# Designing a minibinder for an SRPBCC family protein

The target is an SRPBCC family protein from Verrucomicrobiae.

Target sequence: MITLTVERKDLRPYETVTGRVEWTLDAVPKDLELRLCWFTRGRGTEESETVETLPLVDTASGAREFSFVLPGEPWSVDGPLISIAWALEVVAKKQGGLALEELVVSPDRKERKLGEVTDPRSAGKSAKWLKRFIPRPK

Starting binder sequence: MKLRKRVVLEDDPEGESAEIFQIGGHIFEVYRIDGEVRVYTSRFDDDEEITVIIEAVDDDEVTVEVEED

Structure prediction before any mutation:
Amino acid sequence: MITLTVERKDLRPYETVTGRVEWTLDAVPKDLELRLCWFTRGRGTEESETVETLPLVDTASGAREFSFVLPGEPWSVDGPLISIAWALEVVAKKQGGLALEELVVSPDRKERKLGEVTDPRSAGKSAKWLKRFIPRPK
Amino acid sequence: MKLRKRVVLEDDPEGESAEIFQIGGHIFEVYRIDGEVRVYTSRFDDDEEITVIIEAVDDDEVTVEVEED
């Protein structure tokens, strides 16, 4: 049984995500740890990164509070083809992934939505496409 | 400042060959269909202008360049 309690799941870059992890396992784990990570979902090349790791205690049961400062990038994205998700994950060598809690990390604490690029002019030549995108102030 | 990213995009009518990346504070998804590169991006600040240049390098590579003032 793993209980991963996150005080706030919608956060901004550079903010601190905090909470508590509690575990009661059938056997003593090996290399039990809590990871702060992000990963892509959807089409295209899969990407992921473990940004921070907090070693836990290799005991059958225990608890630990955690505090991670979030980086500036990447932001959580709900894109048309590819999304970026942040998560806290509890893992152990013998037992693998034991728990996962998703987060949203962005400047407004919401998943970023993407819009189609409007290109009022194109300067493409031959085998190259040159697109100039200048967003209008609104 | 110019920031440049080179990505591999196969021509794929289903858009399965797509890439996502971030350049500064701007997020891009790019894919290629019928020889055309399509781009989605995060909304910009209302007062901010950027120039985005997208070039096909060869059949399966694209560069995305962002000019920030």

All structures, and every effect of a change on binding, are computed rather than measured.

## S42D and I54F

The first variant combines S42D with I54F and is predicted to boost binding. The starting binder has no reliable placement on the target. Now its loop residue Asp42 forms a salt bridge with target Arg112, and Phe54, in strand 5, makes a backbone hydrogen bond with target Ala127. Either change could be responsible, and both are kept.

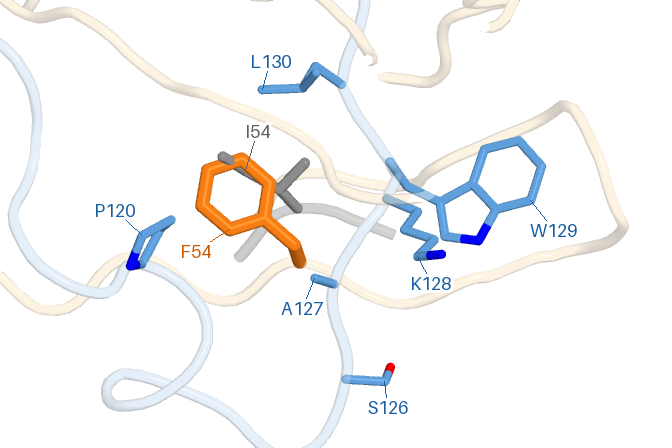
I54F near target Ala127, Lys128 and Trp129, with the old side chain gray, the new one orange and target residues blue. Here and below, any dashes link polar atoms that lie close in one sampled model; a bond that most other predictions lack is treated as absent in the text.

## Y40R

Y40R, in strand 4, ranks better and is carried forward. Like the tyrosine, arginine lies against target Pro80, Leu114, Gly115 and Glu116, but it adds a salt bridge to Glu116, a plausible source of the gain. The binder also shifts: its Glu19 gains a hydrogen bond to target Thr45, its Glu29 leaves target Pro80 and Ile82, and its Arg38 gives up its own bridge to Glu116.

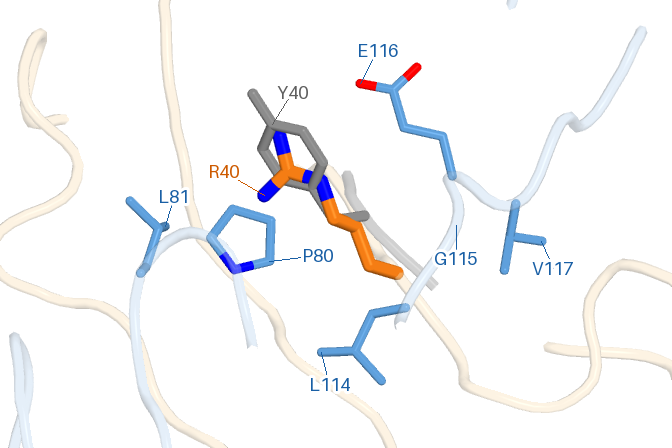
Y40R beside target Pro80, Leu114 and Glu116.

## V39E

V39E brings a large predicted loss. The binder's Val39, in strand 4, pairs its backbone with target Val117 and packs against that residue. With glutamate, no convincing complex emerges, probably because a charge is costly to bury against a nonpolar neighbor.

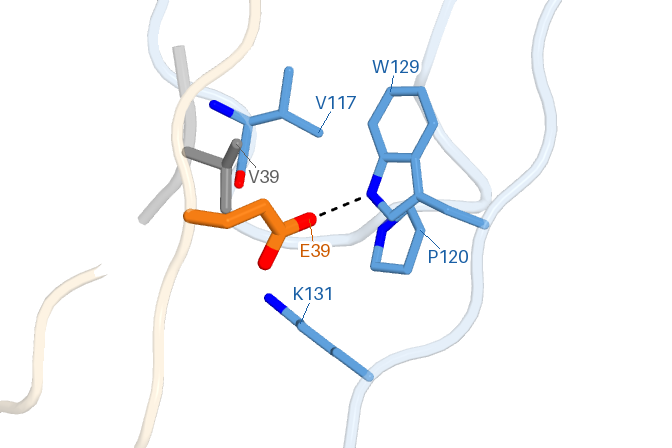
V39E with target Val117, Pro120 and Trp129.

## R38Y

R38Y, also in strand 4, leaves predicted binding about the same and is not adopted. The arginine only grazes target Glu116, and tyrosine finds no lasting partner. Elsewhere, binder Glu16 trades its salt bridge with target Arg43 for packing against target Leu81, and the binder's own Arg43 nears the like-charged target Arg112.

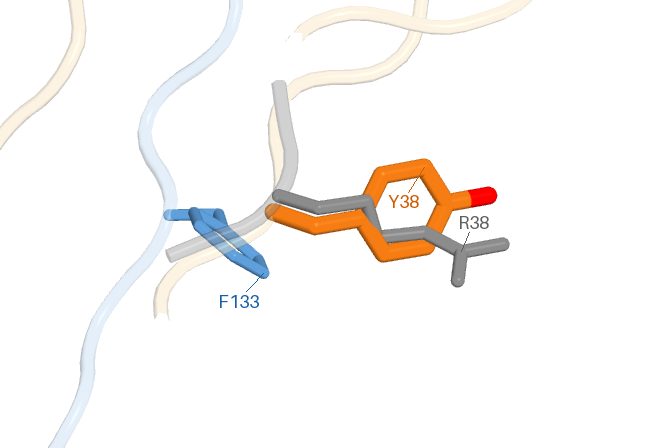
R38Y near target Phe133, with the old binder laid onto the new pose.

## A18Y

A18Y scores far below the best design so far. The binder's Ala18, in strand 2, nestles against target Leu81 and Ile82. With tyrosine the binder cannot be placed reliably, suggesting that a site suited to a methyl group has no room for a ring.

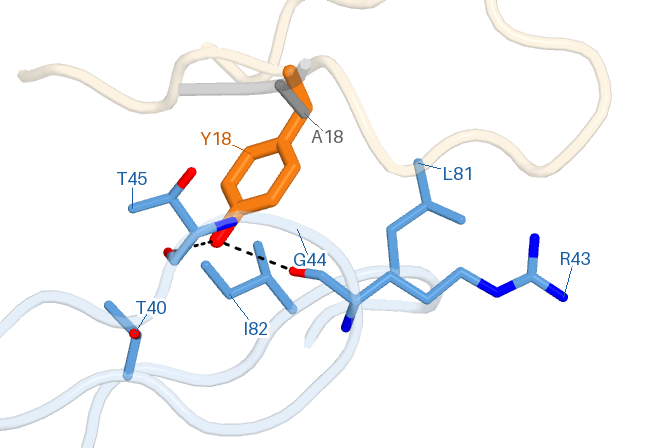
A18Y among target Arg43, Thr45, Leu81 and Ile82.

## E14W and A18S

Together, E14W and A18S are predicted to diminish binding. Binder loop position 14 only brushes target Arg43, with either side chain. Serine at 18 loosens the alanine's packing against target Leu81 and Ile82, and binder Glu19 loses its hydrogen bond to target Thr45. A hydroxyl may suit this greasy spot poorly, though the tryptophan could also contribute.

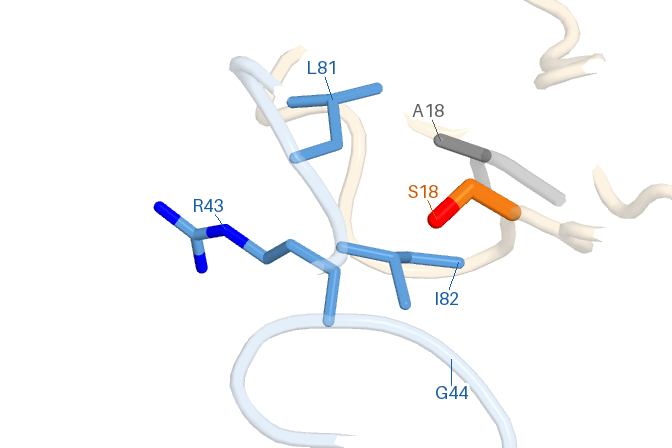
A18S beside target Arg43, Leu81 and Ile82.

## A18K

The predicted effect of A18K is strongly negative. Alanine's fit against target Leu81 and Ile82 gives way to a complex with no dependable arrangement. Lysine, tyrosine and serine are all larger and more polar than alanine, so the site appears to prefer a small, nonpolar residue.

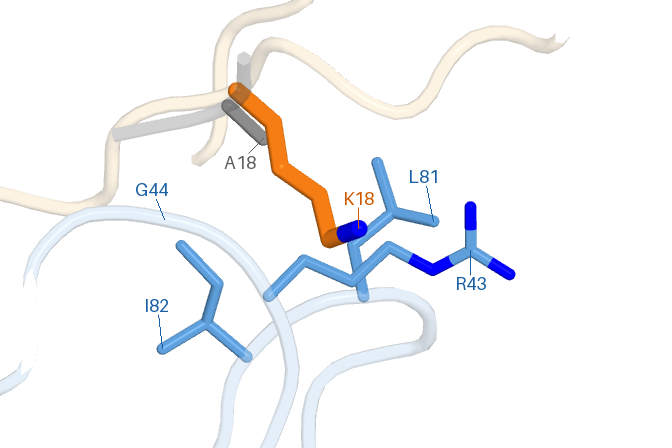
A18K near target Leu81 and Ile82, with the variant laid onto the earlier design's pose.

## E55D

E55D, in strand 5, yields a predicted gain and is retained. The glutamate makes only glancing contact with target Leu130, whereas aspartate rests against target Arg136 and forms a salt bridge with it. Since the charge is unchanged, the benefit likely comes from where the shorter side chain holds its carboxylate.

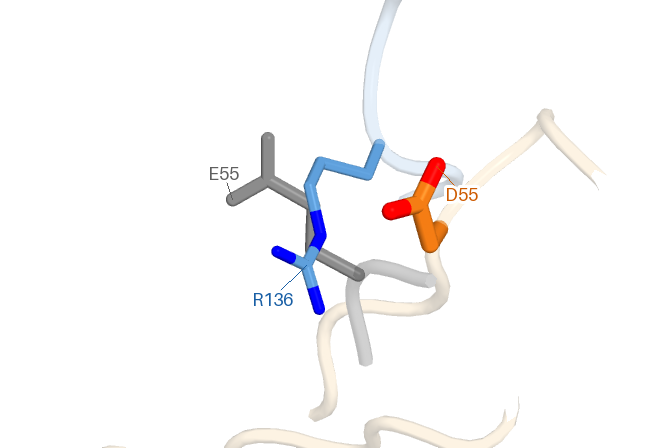
E55D and target Arg136, with the old binder laid onto the new pose.

## F44K

F44K ranks worse than the best design so far. From its loop, binder Phe44 packs against target Leu114, Gly115 and Trp129, while lysine holds no persistent contact. Binder Phe54 picks up packing against target Lys131, apparently too little to replace what the ring provides.

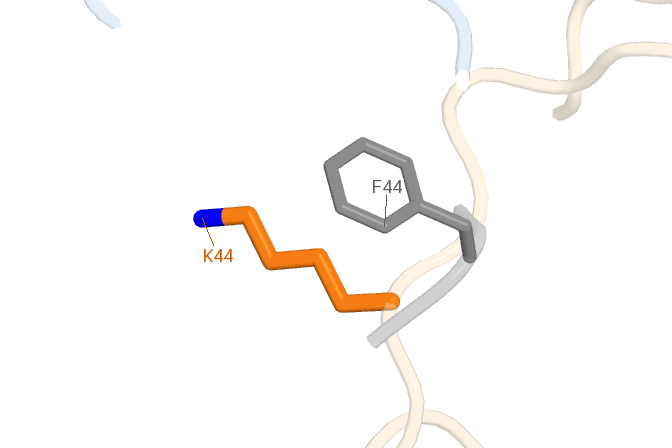
F44K, with the old binder laid onto the new pose.

## I27L

I27L, in strand 3, is predicted to be roughly neutral, so isoleucine stays. Both isomers sit against target Trp75, Val77 and Arg112. Leucine drops the contact with target Leu114, and binder Ile20 parts from target Val77, but the patch seems to tolerate this reshaping of a hydrophobic side chain.

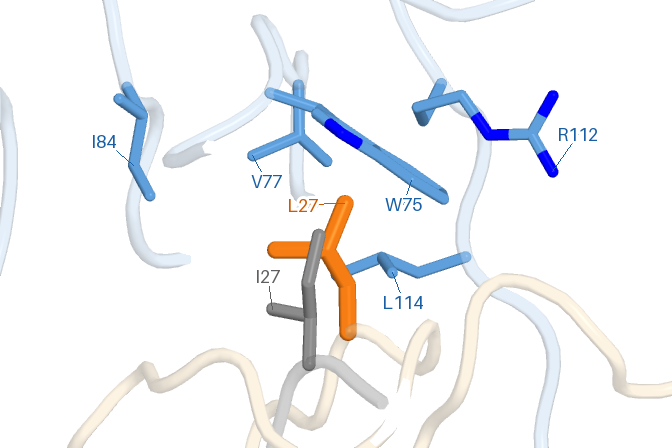
I27L among target Trp75, Val77, Arg112 and Leu114.

## S17D

S17D, in strand 2, produces a predicted loss. Neither serine nor aspartate engages the target consistently. Binder Phe44 does lose its packing against target Leu114, but the local contacts do not explain the result.

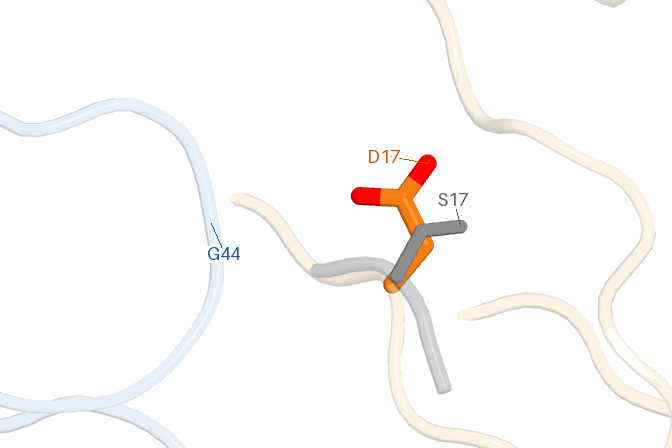
S17D near target Gly44.

## R38Y and F44K

The variant pairing R38Y with F44K scores below the best design so far. Neither new side chain settles against the target. Binder Arg38 has only a faint contact with target Glu116 to lose, whereas binder Phe44 gives up target Leu114, Gly115 and Trp129. The single-change variants point to F44K as the likely cause.

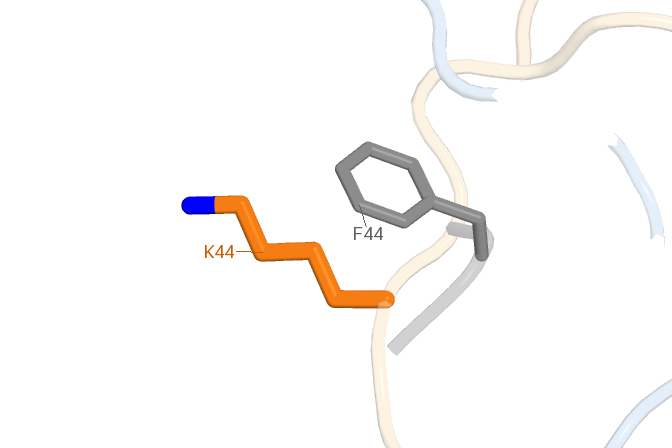
F44K in the paired variant, with the old binder laid onto the new pose.

## E16R and T41F

E16R with T41F is predicted to diminish binding sharply. Reversing the charge at binder loop position 16 removes the salt bridge, hydrogen bond and packing with target Arg43, leaving only contact with target Leu81. In strand 4, phenylalanine keeps threonine's backbone bond to target Gly115 and packing against Val117, and also reaches target Trp129.

The binder shifts, however: its Phe44 leaves target Leu114 and Gly115, and its Val52 loses a backbone bond to target Arg132. Charge repulsion, added bulk or both could be responsible.

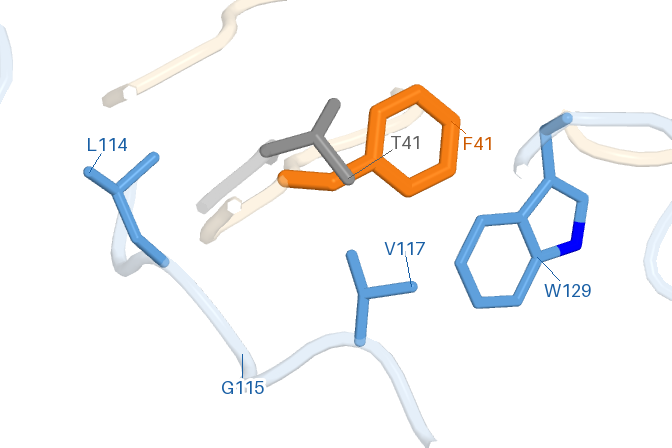
T41F beside target Gly115, Val117 and Trp129.

## G25D and R38Y

G25D with R38Y scores above the best design so far, and both changes are kept. In a binder loop, Asp25 packs against target Trp75, which glycine scarcely reaches. Binder Tyr38 loses arginine's faint contact with target Glu116 and finds no stable replacement.

As the binder resettles, its Val37 meets target Trp129, and its Phe44 leaves target Leu114 for Val117 and Phe133. Packing is lost between binder Gln22 and target Glu73, and between binder Val39 and target Val117. The earlier neutrality of R38Y hints that G25D matters, but no variant tests it alone.

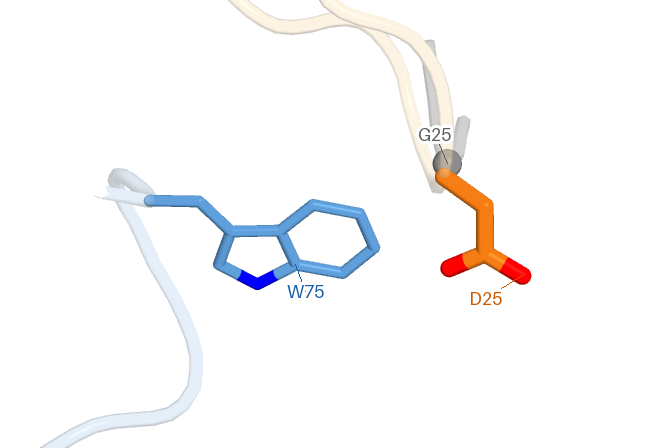
G25D beside target Trp75.

## I27L and F44K

Combining I27L and F44K gives a large predicted loss. Binder Leu27 again keeps target Trp75, Val77 and Arg112 but misses Leu114. Binder Lys44 merely skims target Gly115, abandoning the phenylalanine's hydrophobic patch of target Val117, Phe133, Ile134 and Pro135.

Although binder Val39 regains target Val117, binder Val37 and Val52 come away from target Trp129, and binder Ala56 loses its backbone bond to target Ala127. Weakening separate patches together may loosen the wider interface.

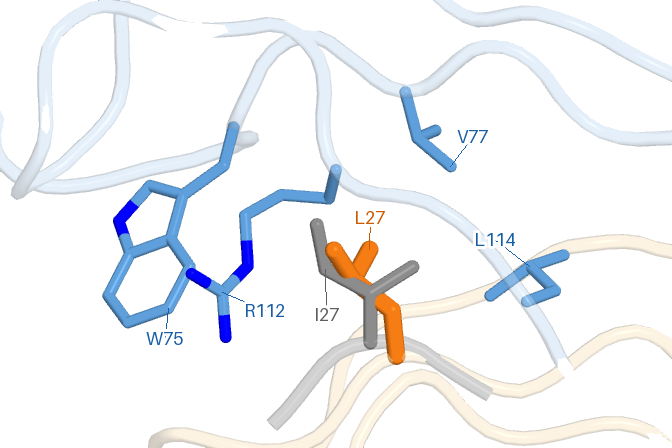
I27L with target Trp75, Val77, Arg112 and Leu114.

## F44K on the updated design

F44K alone has a negative predicted effect. Lysine keeps none of the ring's contacts with target Val117, Phe133, Ile134 and Pro135. The binder moves, its Val39 replacing its Thr41 against target Val117, while its Val37 leaves target Trp129 and its Glu49 loses a salt bridge to target Arg132. The loss is smaller than with I27L included, suggesting that a change tolerated alone can be costly once another contact is gone.

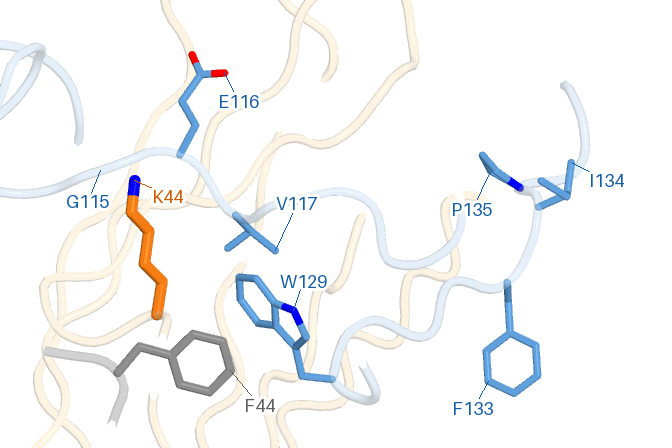
F44K near target Val117, Phe133, Ile134 and Pro135.

## The final design

The best design overall carries G25D, R38Y, Y40R, S42D, I54F and E55D. It ranks far better than the start, and its interface is predicted with confidence.

Final binder sequence: MKLRKRVVLEDDPEGESAEIFQIGDHIFEVYRIDGEVYVRTDRFDDDEEITVIFDAVDDDEVTVEVEED

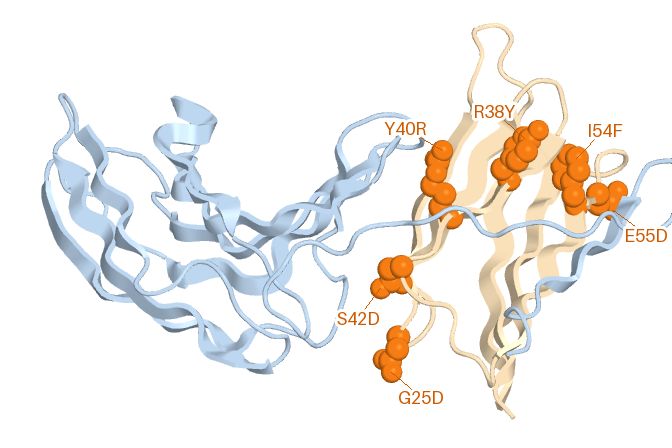
The final complex, with the target pale blue, the binder pale orange and side chains that differ from the start as orange spheres.

## What this target wants from a binder

The predictions favor a framework of backbone pairing. Binder Val39 and Thr41 bond to target Val117 and Gly115, while binder Ile50, Val52, Phe54 and Ala56 run along target Phe133, Lys131, Trp129 and Ala127.

Around this framework, they favor nonpolar side chains of fitting size: a small alanine at binder position 18 against target Leu81 and Ile82, an aliphatic residue at 27, preferably isoleucine, against target Trp75 and Val77, and phenylalanine at 44 against target Val117 and Phe133.

Complementary charges complete the modelled interface, with binder Glu16, Arg40, Asp42 and Glu49 meeting target Arg43, Glu116, Arg112 and Arg132, respectively. Aspartate is also favored at binder position 55, although it ends up against target Lys128 rather than Arg136. Binder Asp25, introduced together with Tyr38, adds packing against target Trp75.

In the binder, the predictions argue against bulk at 18, glutamate at 39, lysine at 44, aspartate at 17, and E16R combined with T41F.